# Nanobody substitutions against a YueH-like protein

The nanobody covered a largely helical surface of a YueH-like protein from Bacillaceae, where the C-terminal helix and a nearby loop offered a hydrophobic patch bordered by acidic side chains. All structures and binding outcomes here were computed, not measured.

Target sequence: MKVRKANIIHNGEEIRNVYIYENKKEEYILVAVPQLEWSKIIKYEEINDKTREHLQNSIAKRSNENIAISLSSKITQWILEM

Starting binder sequence: QVQLQESGGGLVQPGGSLRLSCAASGFTDDNYLMYWVRQAPEKGLEWVSTIRINRGRKYYKDSVKGRFTVSRDNAKNTLYLQMNSLKPEDAAQYYCARALYYSVVTLEFAYRGQGTQVTVSS

This is the structural model for those sequences.
């Protein structure tokens, strides 16, 4: 499991840690941001050019658009780096 | 120092195939992502495919999945894009790239080549 540092500040709050777990055998990635009470399971087959937008929409339900844009971009890049 | 050179573009009919090559030099590490992106006339850059060097993990734009295959020959430092079942909408200038920034949405790449043209006409 990897912990990535988002370092996103909004309204005096800082989103620091993003937790990324990869299960290579079952071919999925779990991403969690406890500070937002948000998580998502992403299957390898679901990773494509729409992944960032899907993550952004999901994160926005637990936060705001500014945080969702920044986090979705960082998380998508980190998933590709796995 | 870092150089990327695309080749292998050309004119094909719908349903045809092409193999693009990207010769890379000047990279000193093996822990990076390589991308194929494309740009059609009057459109922005579009992400096509990504490969993780050393791990070989590959990802594709949804519309090319099953038709395109990215691969790498580590001995030659060359990235390939095998494009099968080509469609008119695949026509574009194709670039290989390495991102300095961690966002595929912005498509801001520190290094990319001059590109190679793919034309698909009936």
């Amino acid at each position: 499991m990897k912990v990535r540092k988002a370092n996103i500040i909004h309204n005096g709050e800082e989103i620091r840690n993003v937790y990324i777990y990869e299960n290579k055998k079952e071919e999925y990635i779990l991403v969690a941001v406890p500070q937002l009470e948000w998580s998502k399971i992403i299957k390898y087959e679901e990773i494509n050019d729409k992944t960032r937008e899907h993550l952004q929409n999901s994160i926005a339900k637990r936060s705001n658009e500014n945080i969702a844009i920044s986090l979705s971009s960082k998380i998508t890049q980190w998933i590709l780096e796995m | 120092q870092v150089q990327l050179q695309e080749s292998g573009g050309g004119l094909v009919q719908p349903g045809g195939s092409l193999r693009l090559s990207c010769a890379a030099s000047g990279f000193t590490d093996d822990n990076y992502l390589m991308y194929w992106v494309r740009q059609a006339p009057e459109k922005g850059l579009e992400w096509v495919s990504t490969i993780r060097i050393n791990r070989g993990r590959k990802y594709y734009k949804d519309s090319v999945k099953g038709r395109f295959t990215v691969s790498r020959d580590n001995a030659k430092n060359t990235l390939y894009l095998q494009m099968n079942s080509l469609k008119p909408e695949d026509a574009a200038q194709y670039y290989c790239a390495r991102a300095l920034y961690y966002s595929v949405v912005t498509l801001e790449f520190a290094y990319r080549g001059q590109g190679t043209q793919v034309t698909v006409s009936s």

At the start, binder L33, Y59 and V104 gathered around target L80, while binder R57 and K61 formed salt bridges with target E22 and D49, respectively. Each step modified the parent, the best design up to that point.

## Step 1

The binder bearing Y to R at position 59, Y to A at 102 and S to T at 103 was predicted to underperform the parent. Binder Y59 had rested against target I47 and L80, with Y102 against target Q77 and S103 grazing it. The variant could not be placed reliably, possibly because two aromatic packing surfaces were gone.

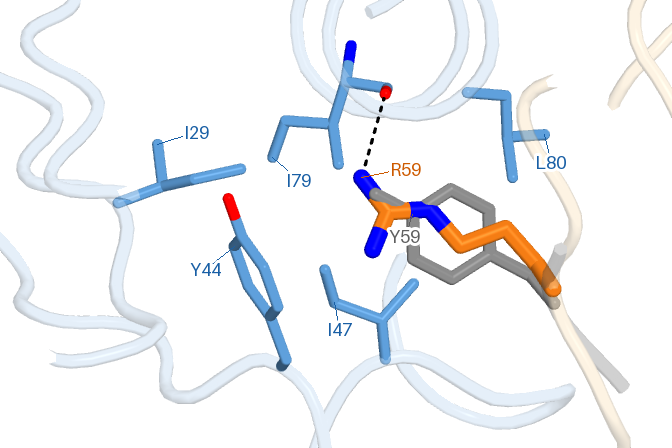
Y to R at position 59, with the old side chain gray, the new one orange, and target I29, Y44, I47, I79 and L80 blue. Only one of the repeated predictions is pictured each time, with dashes for its possible hydrogen bonds; the text follows the consensus of the predictions, so the two can differ.

## Step 2

With R to N at position 57 and S to Q at 103, binding was expected to decrease. Binder R57 had paired with target E22 and hydrogen-bonded to target Y44. No dependable complex emerged, but a short, neutral asparagine could not have kept that salt bridge.

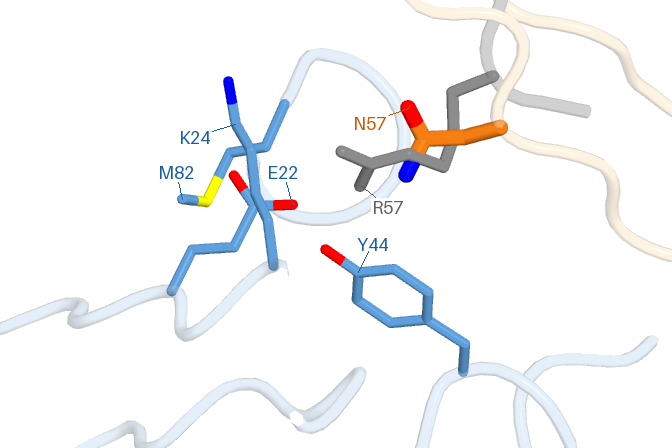
R to N at position 57, near target E22, K24, Y44 and M82.

## Step 3

When L to Y at position 33 and Y to R at 59 were applied, predicted binding went down. Binder L33 had touched target L80 and E81, and Y59 target I47 and L80. The new arrangement was uncertain, though added bulk and charge may both have suited this patch poorly.

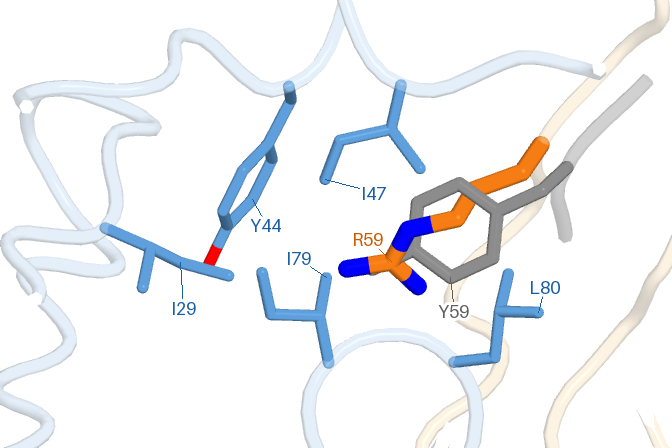
Y to R at position 59, beside target I47, I79 and L80.

## Step 4

With L to K at position 33, R to H at 57 and Y to W at 59 in place, the binder was predicted to trail the parent. The substitutions altered two contacts with target L80 and the partner of target E22. Without a trustworthy structure, their effects could not be separated.

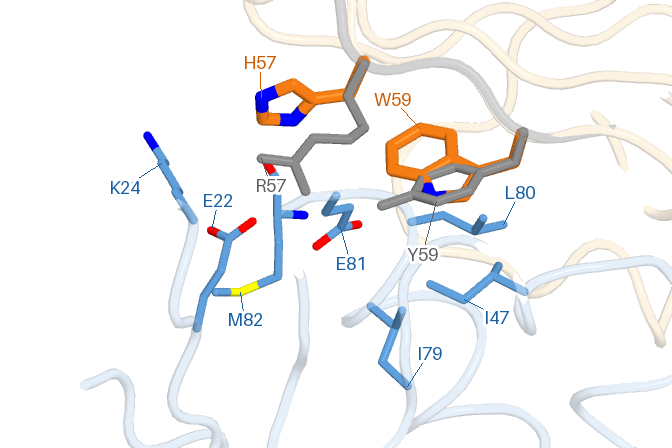
Y to W at position 59 and R to H at 57, overlaid on the parent's pose near target E22, I47 and L80.

## Step 5

Predicted binding for Y to R at position 101, Y to F at 102 and S to E at 103 seemed level with the parent, which was retained. Binder F102 kept the ring contact with target Q77 and added a backbone hydrogen bond to it, suggesting that the hydroxyl was dispensable. Binder R101 only brushed Q77, E103 had no lasting contact, and Y35 lost its hydrogen bond to Q77.

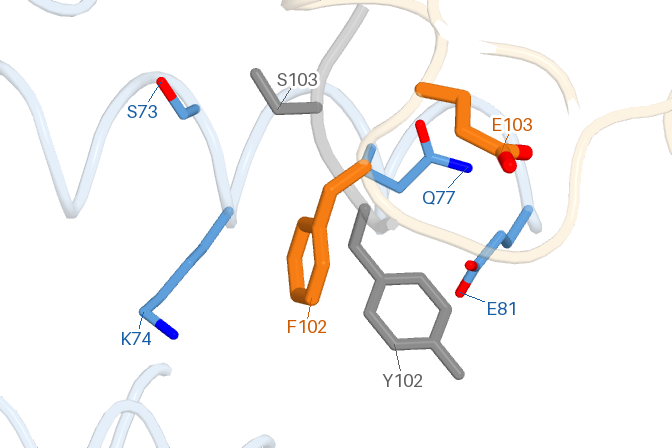
Y to F at position 102 and S to E at 103, with target S73, K74, Q77 and E81.

## Step 6

The binder bearing L to Y at position 33, Y to G at 35 and R to Y at 57 fell below the parent in the predictions. Its placement was unresolved. Glycine could not reproduce binder Y35's hydrogen bond to target Q77, nor tyrosine the salt bridge to target E22, and either loss may have mattered.

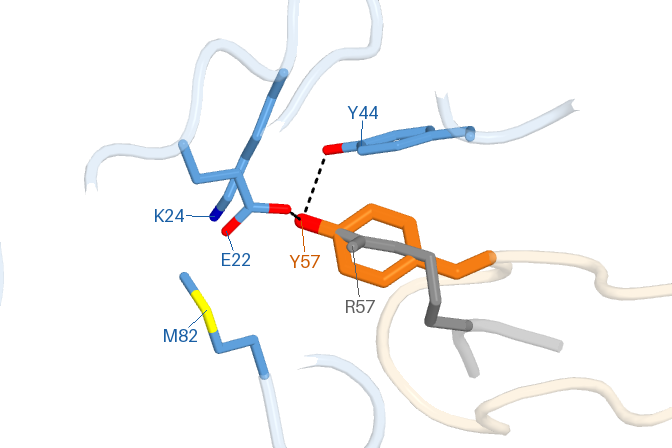
R to Y at position 57, near target E22, K24, Y44 and M82.

## Step 7

After L to F at position 33, R to L at 52 and Y to F at 102, binding was expected to weaken. Binder R52 had hydrogen-bonded to the backbone of target E81, which a leucine side chain cannot do. No reliable model resulted, but F102 had been tolerated in step 5, making the other substitutions likelier causes.

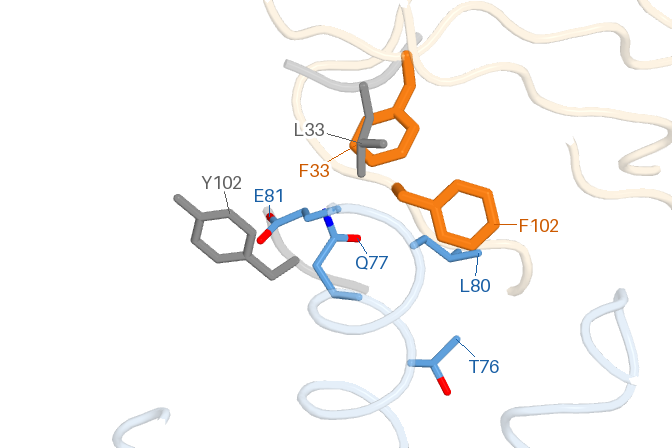
L to F at position 33 and Y to F at 102, with target T76, Q77, L80 and E81.

## Step 8

When L to A at position 33 was applied alone, predicted binding rose sharply, and the variant became the parent. Alanine kept the contact with target E81 but gave up target L80, which binder T50 now met. Binder Y35 switched its hydrogen bond from target Q77 to E81, and binder R52 settled against target M82.

Removing bulk probably let the neighbors fit more closely around the target's C-terminus. That reading agreed with the earlier losses involving tyrosine, lysine and phenylalanine here, although none was tested alone.

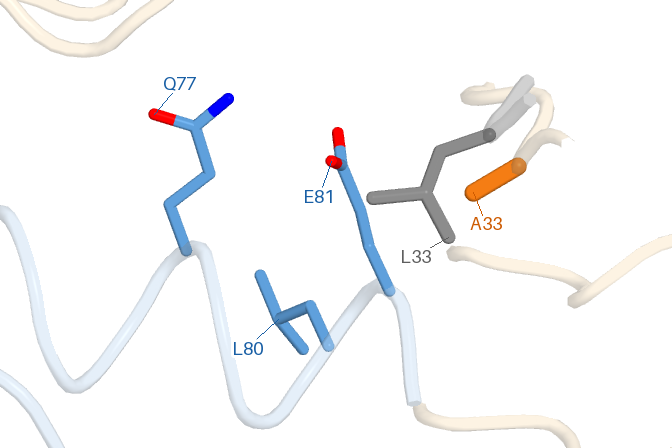
L to A at position 33, facing target Q77, L80 and E81.

## Step 9

With Y to L at position 35, Y to P at 59 and L to Y at 100 in place, the binder was predicted to fall far behind the parent. The original residues had bonded to target E81, covered target I47 and L80, and made a backbone hydrogen bond to target Q77, respectively. The variant had no convincing placement. Besides removing a ring, proline may have distorted the binder's strand.

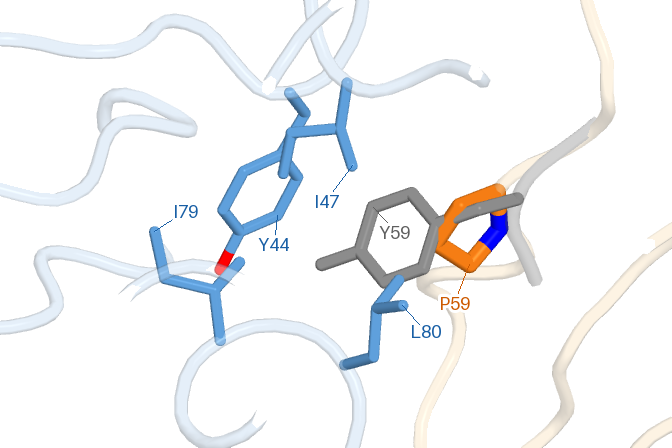
Y to P at position 59, beside target Y44, I47, I79 and L80.

## Step 10

Computed binding strength for R to K at position 57 and Y to L at 59 was far lower than the parent's. Binder R57 had engaged target E22, Y44 and the M82 backbone, while Y59 covered target I47 and L80. Charge and hydrophobicity were preserved, yet no clear complex formed in the model, suggesting that arginine's branched hydrogen-bonding group, the aromatic ring, or both mattered.

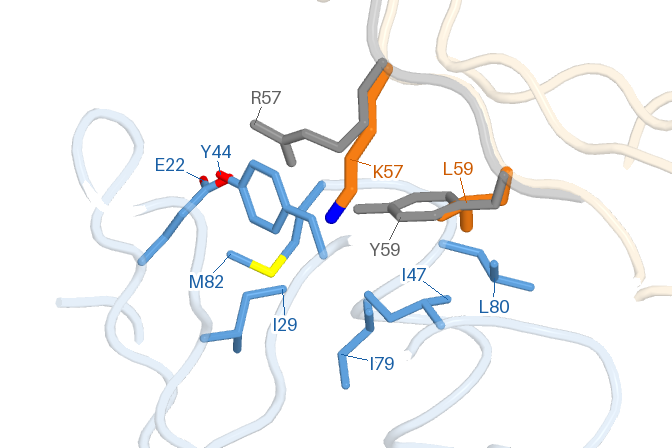
R to K at position 57 and Y to L at 59, overlaid on the parent's pose near target E22, Y44, I47 and L80.

## Step 11

The binder bearing D to F at position 29, S to Y at 103 and V to G at 104 was predicted to outperform the parent and replaced it. Positions 29 and 103 had no stable target contact before or after, and G104 kept the backbone hydrogen bond to target S73. Elsewhere, binder R52 gained a salt bridge to target E22 and shifted its hydrogen bond from the backbone of target E81 to that of M82, while binder Y35 lost its bond to E81. The benefit may therefore have been indirect.

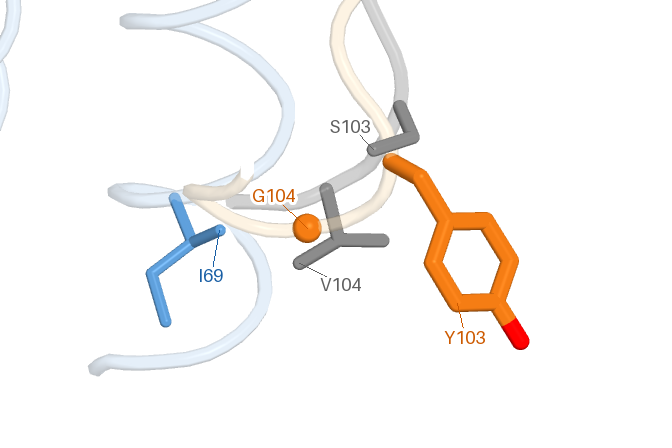
V to G at position 104 and S to Y at 103, with target I69.

## Step 12

With A to G at position 99, Y to R at 101 and Y to F at 102, binding was expected to increase, and all three were carried forward. Position 99 stayed off the target, 101 still grazed target Q77, and F102 lay against target R52, S73 and T76 as tyrosine had. Binder Y35 gained packing against target L80, but the substituted residues' own contacts did not explain the improvement.

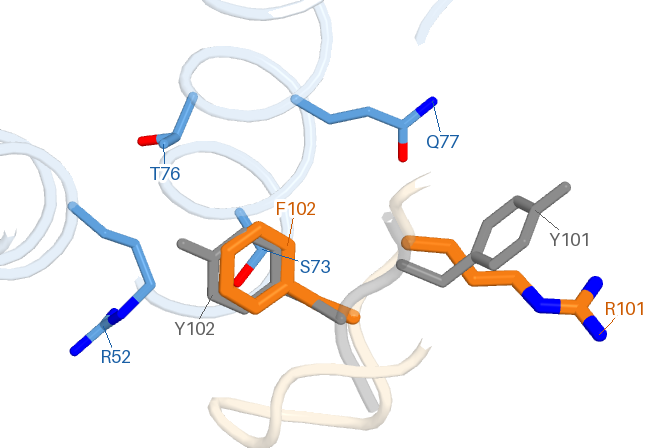
Y to F at position 102 and Y to R at 101, near target R52, S73, T76 and Q77.

## Step 13

When R to H at position 52, R to S at 57 and V to E at 105 were applied, predicted binding dropped steeply. Binder R52 had paired with target E22, and binder R57 by now with target E27, while V105 touched target R52 and I69. The new geometry was uncertain, but removing two positive charges and adding a negative one probably suited this acidic surface badly.

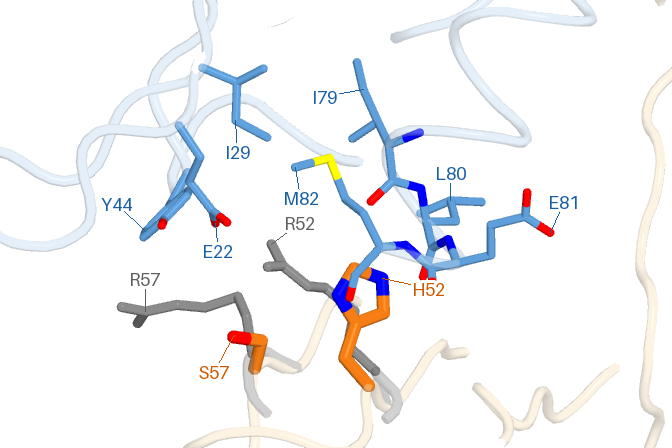
R to H at position 52 and R to S at 57, overlaid on the parent's pose near target E22, Y44 and M82.

## Step 14

With I to W at position 53 and L to Y at 100 in place, the binder was predicted to do far worse than the parent. W53 only skimmed target E81. Y100 kept leucine's packing against target Q77 and L80, adding target T76 and a backbone hydrogen bond to E81. The contacts did not explain the loss, a reminder that touching more of the target need not improve a design.

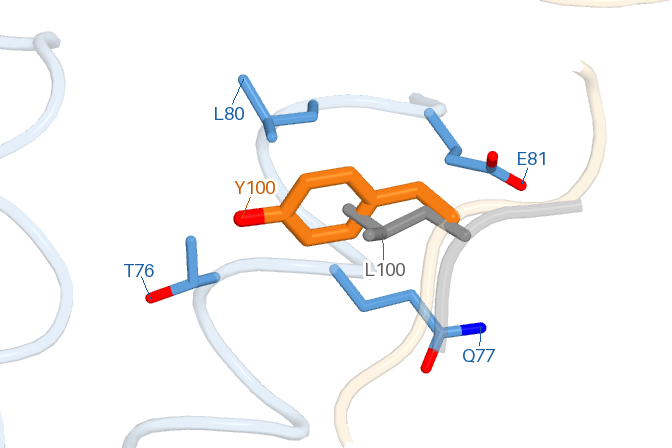
L to Y at position 100, against target T76, Q77, L80 and E81.

## Step 15

Modelled binding for R to L at position 52, R to N at 57 and R to S at 101 seemed far weaker than the parent's. The complex could not be modelled with confidence. Since binder R101 had hardly touched the target, losing the salt bridges to target E22 and E27 was the more plausible cause.

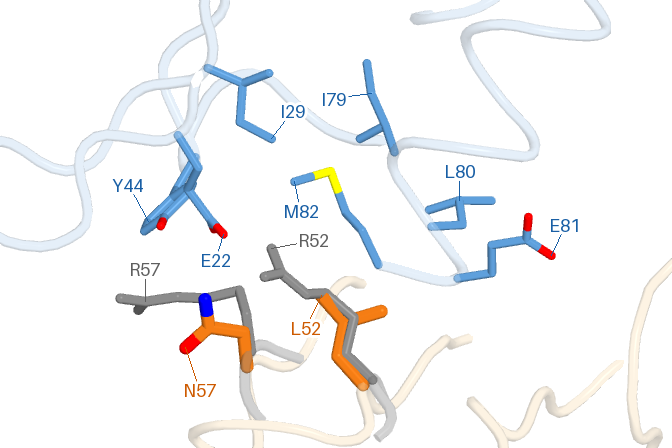
R to L at position 52 and R to N at 57, overlaid on the parent's pose near target E22, Y44 and M82.

## Step 16

The binder bearing A to H at position 33 and L to T at 100 was predicted to underperform the parent by a wide margin. No settled pose was found. Histidine may have restored crowding near target E81, while threonine offered less hydrophobic surface where leucine had met target Q77 and L80.

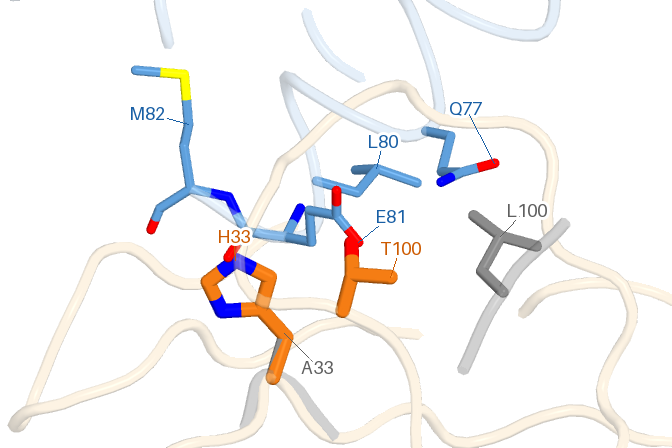
L to T at position 100 and A to H at 33, overlaid on the parent's pose near target Q77, L80, E81 and M82.

## Step 17

After L to I at position 107, binding was expected to stay level, and the parent was kept. Neither side chain made a persistent target contact, consistent with a conservative change away from the interface.

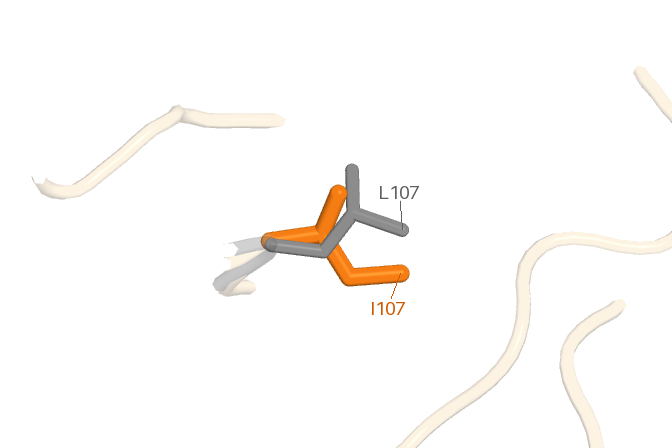
L to I at position 107, with no target residue close enough to draw.

## Step 18

When I to R at position 53 and Y to F at 59 were applied, predicted binding went up, and both were kept. F59 preserved the packing against target I47 and L80, suggesting that the ring mattered more than its hydroxyl. Binder I53 had grazed target E81 and M82, whereas R53 sat near the like-charged target K2, hardly an obvious advantage. Binder R52 moved its hydrogen bond from the backbone of target M82 to that of I79, and binder D62 gained one to target N48 while nearing target D49. Neither substitution could be credited alone.

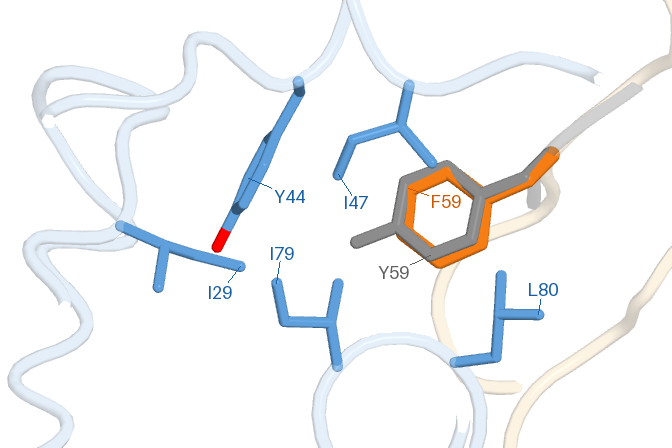
Y to F at position 59, beside target I29, Y44, I47, I79 and L80.

## The final design and the target's preferences

Step 18 gave the best design, predicted to bind far better than the start.

Final binder sequence: QVQLQESGGGLVQPGGSLRLSCAASGFTFDNYAMYWVRQAPEKGLEWVSTIRRNRGRKFYKDSVKGRFTVSRDNAKNTLYLQMNSLKPEDAAQYYCARGLRFYGVTLEFAYRGQGTQVTVSS

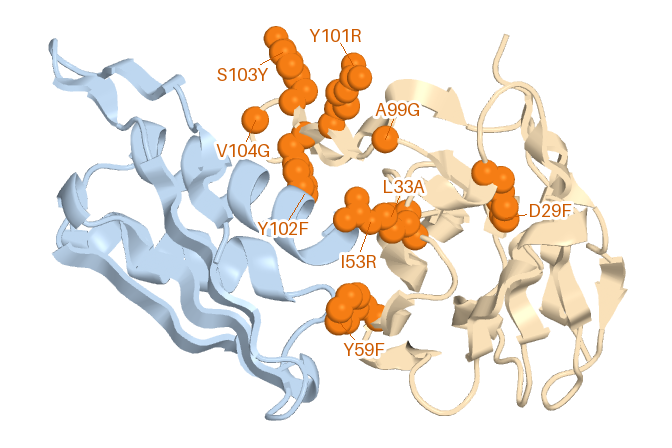
The final complex, with the target pale blue, the binder pale orange and side chains that differ from the start as orange spheres.

The predictions favored a small side chain at binder position 33, facing target E81, where alanine gave the only gain traced to a single substitution. Around it they favored Y35 and T50 against target L80, phenylalanine or tyrosine at 59 over target I47 and L80, and arginines at 52 and 57 opposite target E22 and E27. Binder L100, F102 and V105 supplied nonpolar packing along the target's helices, while the untested framework residues W47, K61 and D62 met the loop at target N48 and D49.

The predictions disfavored variants that enlarged position 33, replaced R52, R57 or L100, removed the ring at 35, or put arginine, proline, leucine or tryptophan at 59. These warnings came from combined substitutions, so each is less certain than the preference for alanine at 33.